Shaping a Helical Minibinder to the Surface of a RelE/ParE Family Toxin

A surface that mixes exposed hydrocarbon with charged groups poses a chemical problem: covering the first releases ordered water, while covering the second removes hydration that is costly to lose. The site considered here, on a bacterial RelE/ParE family toxin from a type II toxin-antitoxin system, is of this kind. Its helices present aliphatic and aromatic side chains among glutamates, beside a short stretch of strand.

Target sequence: MPIIYKIHLARNAERDIEYIFAYLMRERPSAAAKFIYKLEASPARLNYNPARFPKIRERTTRRHTYRRFLFLSYRLVYRIHRNKVLLLRVFHQAQLLRDLE

Starting minibinder, 87 residues: QEEKMNEEIFKVMVIVSLKGFLASMKNGKKPSKKSLRDILEFLDAKAKGGGNKAELKVIEFAIEKLDNDSNDEDDLEKLERLVKELE

The predicted pose of the binder on its target:
Amino acid sequence: MPIIYKIHLARNAERDIEYIFAYLMRERPSAAAKFIYKLEASPARLNYNPARFPKIRERTTRRHTYRRFLFLSYRLVYRIHRNKVLLLRVFHQAQLLRDLE
Amino acid sequence: QEEKMNEEIFKVMVIVSLKGFLASMKNGKKPSKKSLRDILEFLDAKAKGGGNKAELKVIEFAIEKLDNDSNDEDDLEKLERLVKELE
């Protein structure tokens, strides 16, 4: 059987999700629903073979490898540690990623 | 061969959605009932399929209050307590 990764959501990613959802509910409620639908589907994309998605393009001085998964106009930034996928941030694709925790 | 559901992400989605509901009710703004109900129904269906009983209880309470246009302070306070218990 293939290795199944456990998904862990970092606190900063939780805050990102909350911020995005609150904005969408206020400004574009149908987009808020779509955001939830696509976010719910995202763990199934990362439970198996999470190294298949591209590394982020931003340069970092950190020692970790950061990867990204795209959904709608957002990217979900994560790294792989042992048998876990650590979801670190969620933000709009146009936003510049300067620092990771 | 059952699909594993990520309970951590599902729990966050439930909490975020319920907090949005509470914020709308507290600010005196009319919520987008259709969009909010669609989201709660989606989460309800997923909770039933995955055995998420704690989340299911709170989701169904929120749907009931939304359907009945219940805005009284006691219901909002109870919903706040239930959401905090999920956290």

All structures and outcomes are computed rather than measured, with each verdict resting on how a predicted interface scores. Every variant is compared with the template, the best design so far, and its mutations are kept only where stated. Residues belong to the binder unless assigned to the target.

The first variant combines N6->H and M13->Q. N6, in the loop before helix 1, hydrogen-bonds to the backbone of target I7 and touches target P43, while M13 in helix 1 rests against target I36, L39 and E40. The pair is disfavored by the calculation. The binder adopts a different pose in which neither new residue holds a steady contact, perhaps because a polar amide suits the nonpolar site of M13 poorly.

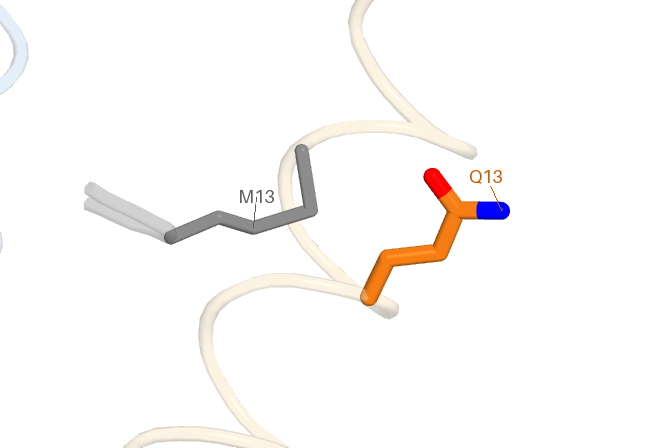
M13->Q, with the old binder laid onto the new pose, the old side chain gray and the new orange; target residues, blue in other close-ups, are too distant to draw. Dashes in these pictures mark polar contacts in a single prediction; a bond that most other predictions lack is treated as absent in the text.

M5->D alters a loop residue that grazes target E40, and I39->L changes a helix 2 residue seated on target F21, A33 and I36. These mutations are predicted to be tolerated, without gain. Leucine still meets target F21 and I36, which may explain why the loss of some other contacts costs little.

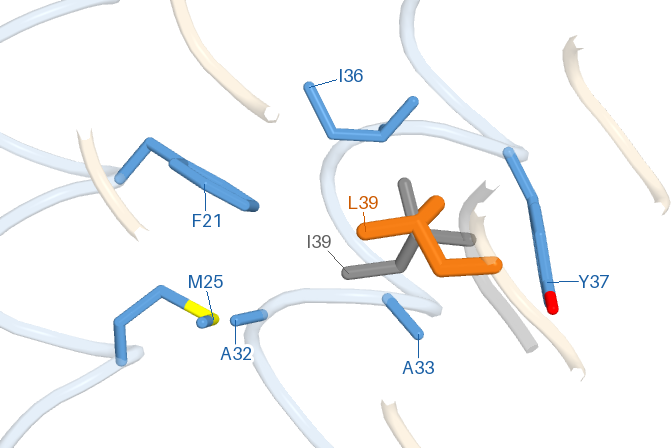
I39->L among target F21, A33 and I36.

N6->W replaces the asparagine bonded to target I7, while S17->I enlarges a helix 1 residue touching target F21. This variant is inferior by the score. The new isoleucine also reaches target I36, but tryptophan retains only target P43, so the lost hydrogen bond may outweigh the added packing.

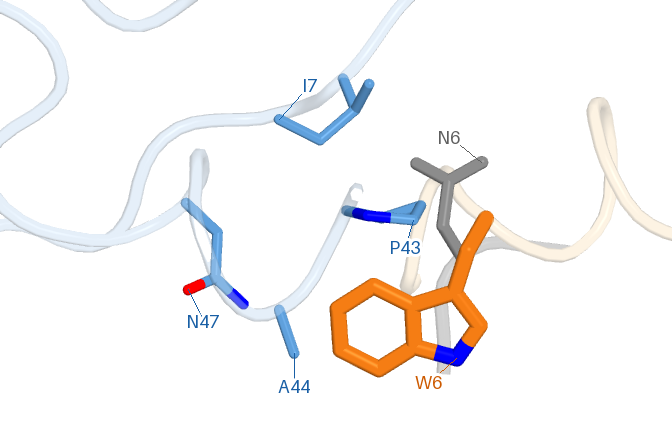
N6->W near target I7, P43, A44 and N47.

M13->W puts an indole at the position facing target I36, L39 and E40, and S32->I changes a helix 2 neighbor of target P29. Together they are expected to reduce affinity. Although I32 adds target M25, W13 trades target I36 for P43 and N6 loses its hydrogen bond, suggesting that the ring fits awkwardly.

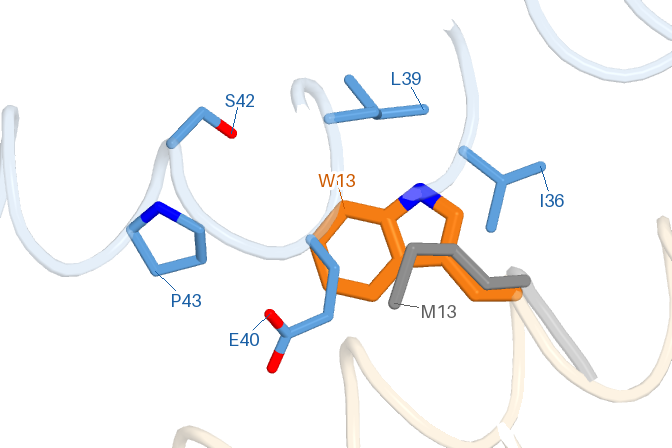
M13->W beside target I36, L39, E40 and P43.

E8->T and V16->R both fall in helix 1, where E8 hydrogen-bonds to target H8 and the backbone of target L9, and V16 lies against target E18 and F21. The calculation strongly disfavors the combination. No reliable binding arrangement emerges, so contacts cannot show which mutation is responsible.

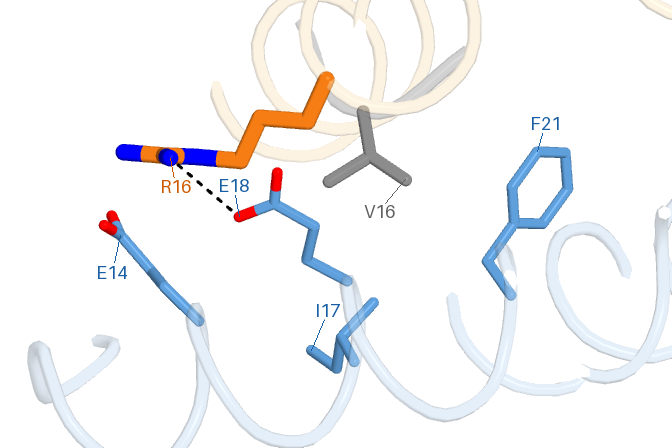
V16->R with target E14, I17, E18 and F21.

K4->R changes a loop residue with no stable partner, and I39->F enlarges the side chain on target F21, A33 and I36. The result is predicted to be severely damaging. The binder cannot be placed with confidence; crowding by the phenyl ring is a plausible but unconfirmed cause.

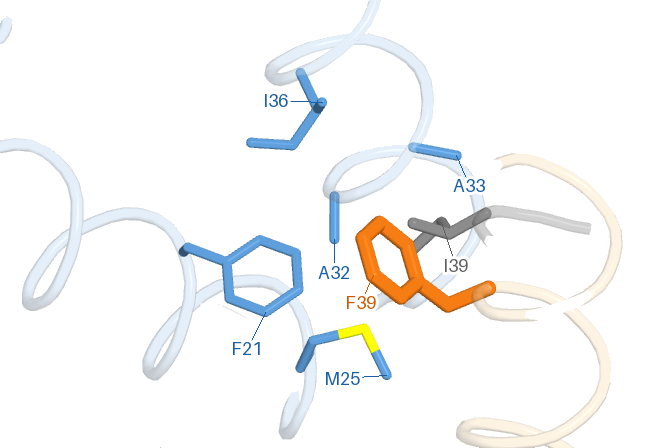
I39->F with target F21, M25, A33 and I36.

M5->K and S17->D introduce charges at positions that respectively brush target E40 and touch target F21. By the score, this variant is far inferior. Its pose is too uncertain to interpret, although a carboxylate held against an aromatic ring would probably be costly to desolvate.

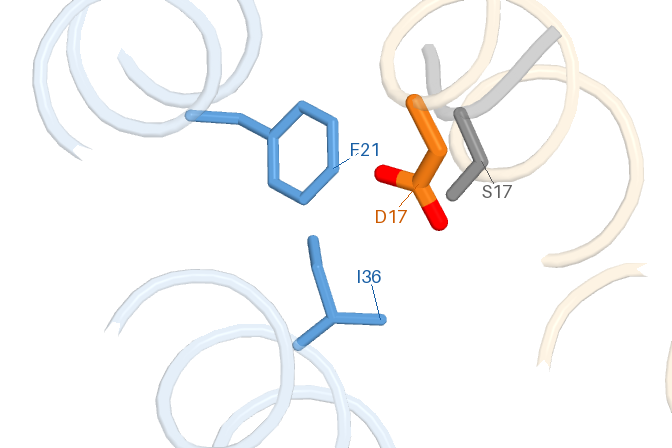
S17->D near target F21 and I36.

I9->M changes a helix 1 residue contacting target I7, P43 and L87, and S35->A changes a helix 2 residue on target P29. The pair is predicted to boost binding and enters the template. M9 lies against target L9, L39 and P43, while A35 reaches target M25 as well as P29. A closer nonpolar fit at either position could offset the accompanying loss of the N6 hydrogen bond.

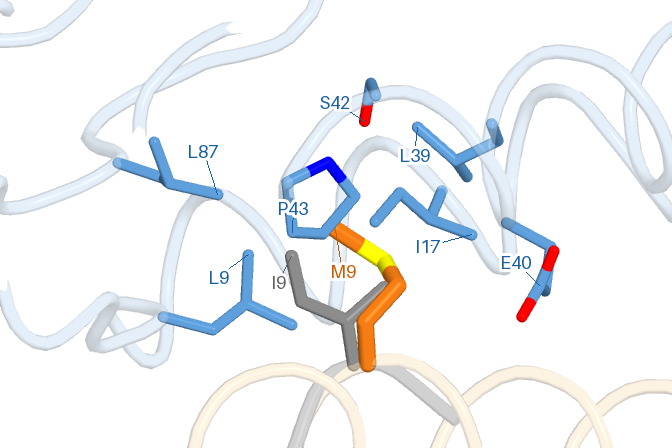
I9->M among target L9, L39, P43 and L87.

M9->Q makes that contact with target L9, L39 and P43 polar, while K46->R alters the helix 2 lysine beside target E40. A large reduction in affinity is expected. The pose shifts, Q9 touches target I7 and P43, R46 scarcely reaches target E40, and E8 loses its bond to the target backbone. Glutamine resembles methionine in length, so its polarity is a likely contributor.

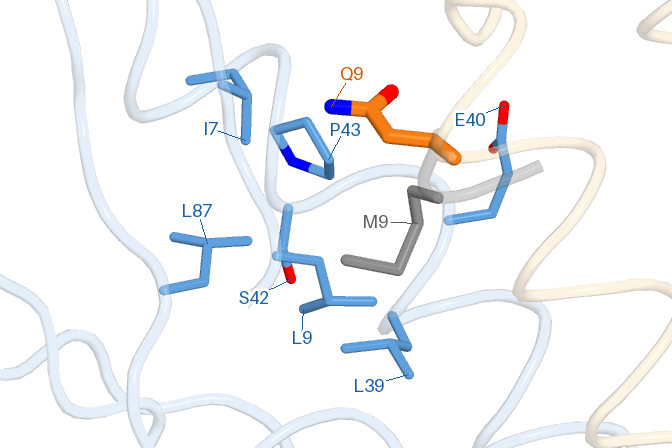
M9->Q among target I7, L9, L39 and P43.

M5->V shortens a loop residue that skims target Y5, K6 and I7, and V16->I extends one lying on target I17, E18 and F21. This variant is superior by the score and becomes the template. V5 only grazes target E40, while I16 covers target E18 and F21. The extra carbon may fill space better, but the contacts do not clearly explain the gain.

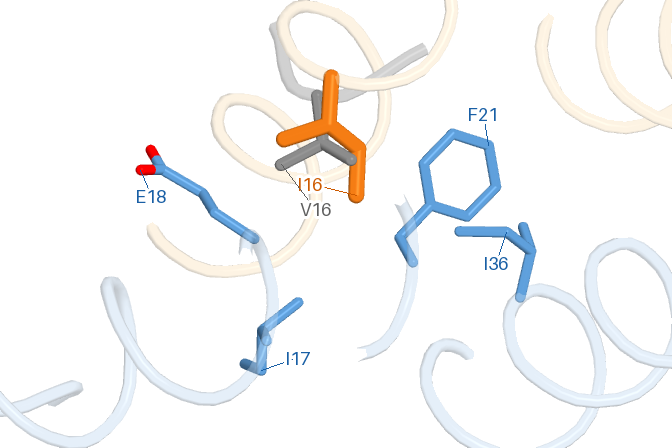
V16->I beside target I17, E18, F21 and I36.

D38->E lengthens a helix 2 side chain that just reaches target Y37. Predicted binding is essentially unchanged. Glutamate lies against the tyrosine and hydrogen-bonds to it, but this bond may merely replace one with water.

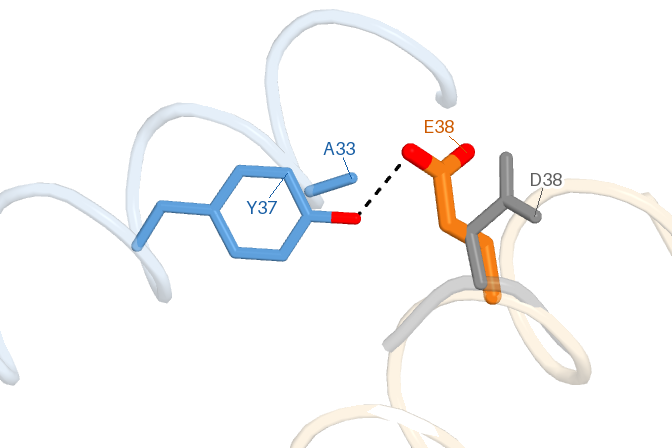
D38->E near target A33 and Y37.

G20->A adds a methyl group at a helix 1 position with no persistent target contact. The mutation is predicted to be advantageous and is retained. Alanine makes only glancing contact with target F21 and M25, so its greater helix propensity may matter as much as its packing.

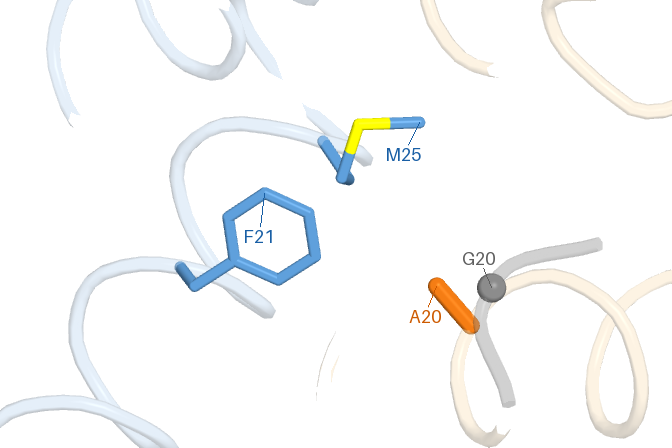
G20->A facing target F21 and M25.

M13->L introduces branching against target I36, L39 and E40, while P31->E replaces a helix 2 proline lacking a steady partner. The calculation favors the pair, and both are carried forward. L13 keeps the same partners and E31 brushes target P29; nearby, I16 gains target I36 and A20 settles on target F21. Leucine may let helix 1 seat more closely, though removing proline could also help.

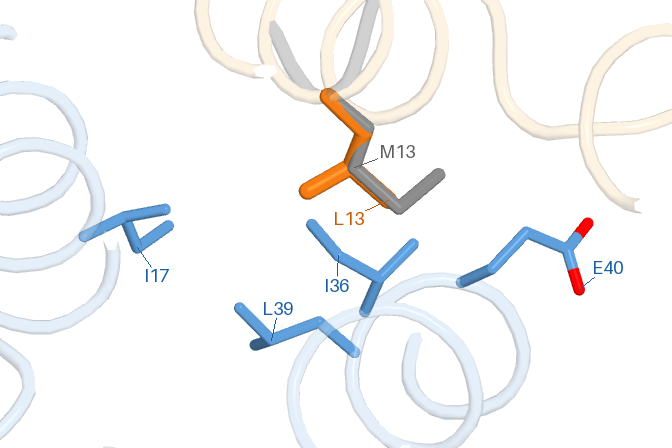
M13->L among target I17, I36, L39 and E40.

L13->K, made alone, places a positive charge at that same contact with target I36, L39 and E40. It is predicted to diminish binding sharply. K13 forms a salt bridge with target E40 but leaves target L39, and K46 loses its own bridge to that glutamate. Apparently nonpolar packing is sacrificed merely to exchange one ion pair for another.

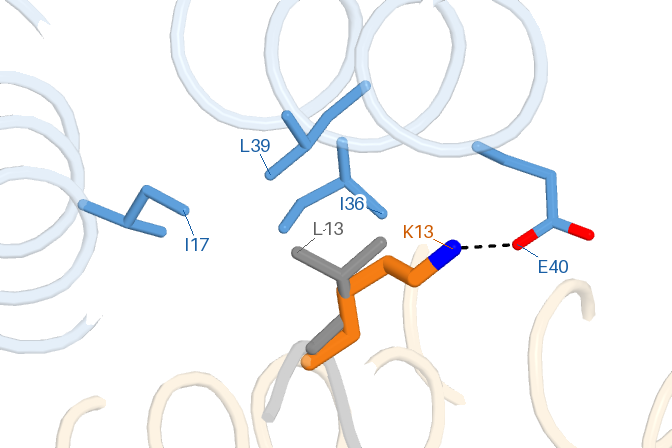
L13->K with target I17, I36, L39 and E40.

V12->L enlarges a helix 1 residue on target L9 and E14, while F42->L trims the helix 2 residue spanning target I36, Y37 and E40. The score barely distinguishes this variant from the template. L12 adds target I17, L42 keeps only target Y37, and a salt bridge from K19 to target E18 disappears, so gains and losses may cancel.

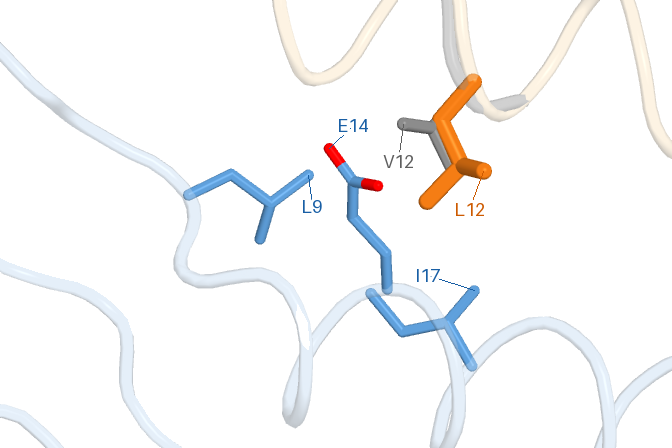
V12->L beside target L9, E14 and I17.

L13->A cuts back the leucine on target I36, L39 and E40, and L43->Q changes a helix 2 residue that skirts target I36. Affinity is expected to fall. Q43 hydrogen-bonds to target E40, but A13 touches only that glutamate, and M9, F42 and K46 each lose packing. The new bond seems insufficient to repay the vacated space.

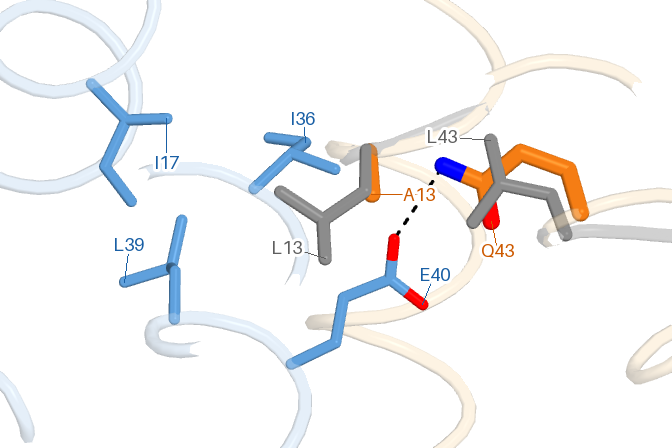
L13->A and L43->Q with target I17, I36, L39 and E40.

E8->I replaces the glutamate bonded to target H8 and L9, and F42->T removes the ring covering target I36, Y37 and E40. The combination is predicted to be damaging. I8 touches target L9 without hydrogen bonding, and T42 retains only target Y37. Since similar trimming at position 42 was tolerated alongside V12->L, the lost hydrogen bonds are the likelier cause.

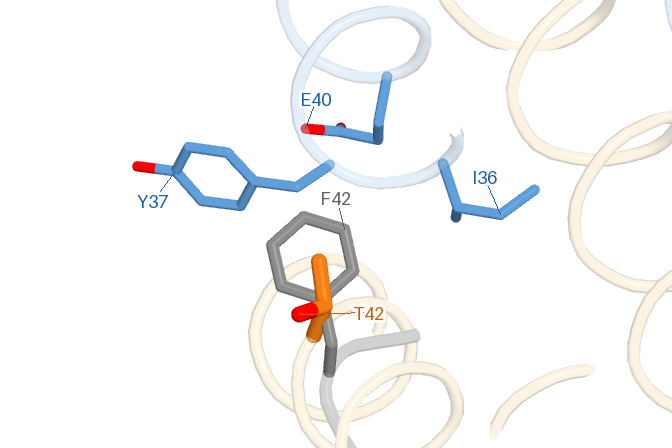
F42->T near target I36, Y37 and E40.

E8->T again alters the link to target H8 and L9, now with M9->Y at the position enclosed by target L9, I17, L39 and P43. This variant scores as inferior to the template. Y9 reaches target L87 and bonds to the backbone of target L39, but T8 has no stable partner and L13 loses target I36. Either the missing strand bonds or the bulk of tyrosine could be responsible.

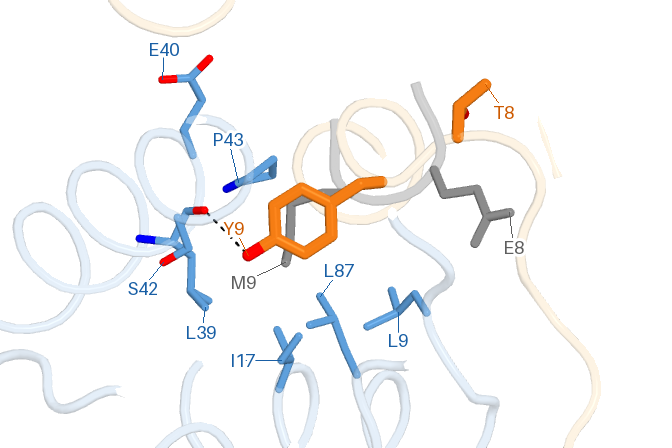
M9->Y and E8->T with target L9, L39, P43 and L87.

E8->D shortens the acid bonded to target H8 and L9, and I39->K brings a charge to target F21, A33 and I36. The pair is heavily disfavored by the calculation. D8 keeps the backbone bond but loses target H8, while K39 loses target I36. Insufficient reach and an amine in nonpolar surroundings may both contribute.

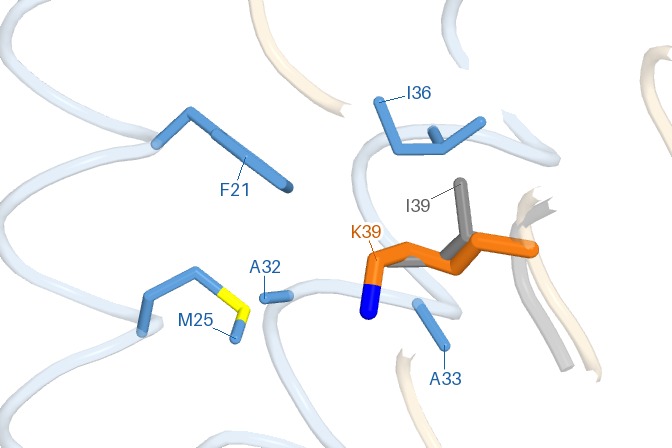
I39->K among target F21, M25, A33 and I36.

The best design overall carries M5->V, I9->M, M13->L, V16->I, G20->A, P31->E and S35->A. It is far superior to the start by the score, and its interface is predicted with confidence.

Final sequence: QEEKVNEEMFKVLVIISLKAFLASMKNGKKESKKALRDILEFLDAKAKGGGNKAELKVIEFAIEKLDNDSNDEDDLEKLERLVKELE

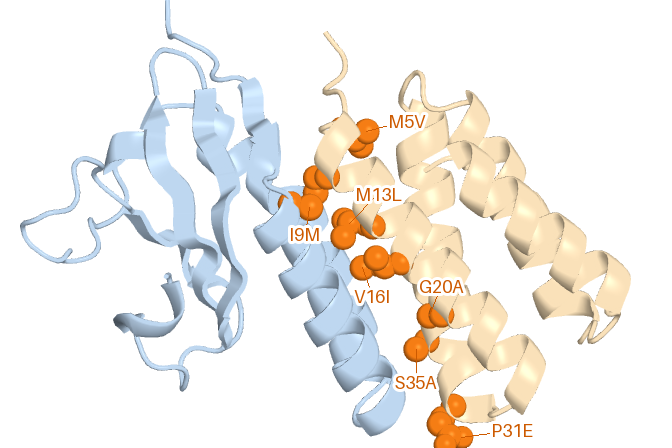
The final complex, with the target pale blue, the binder pale orange and side chains that differ from the start as orange spheres.

The predictions favor medium-sized nonpolar side chains over the patch formed by target L9, I17, F21, I36, L39 and P43: methionine at binder position 9, leucine at 13, isoleucine at 16, and isoleucine or leucine at 39. Variants with charged, polar or aromatic residues at these positions are all disfavored, although only L13->K isolates the effect. Alanine is favored at 20, beside target F21, and appears suitable at 35, beside target P29.

Around this core, the favored models keep N6 against target I7 and P43, a glutamate at 8 bonded to target H8 and the strand backbone, and V12 on target L9 and E14. F42 covers target I36 and Y37, while K19 and K46 pair with target E18 and E40. The calculations thus favor leaving charges at the rim, and avoiding new hydrogen bonds or salt bridges that come at the expense of close nonpolar packing.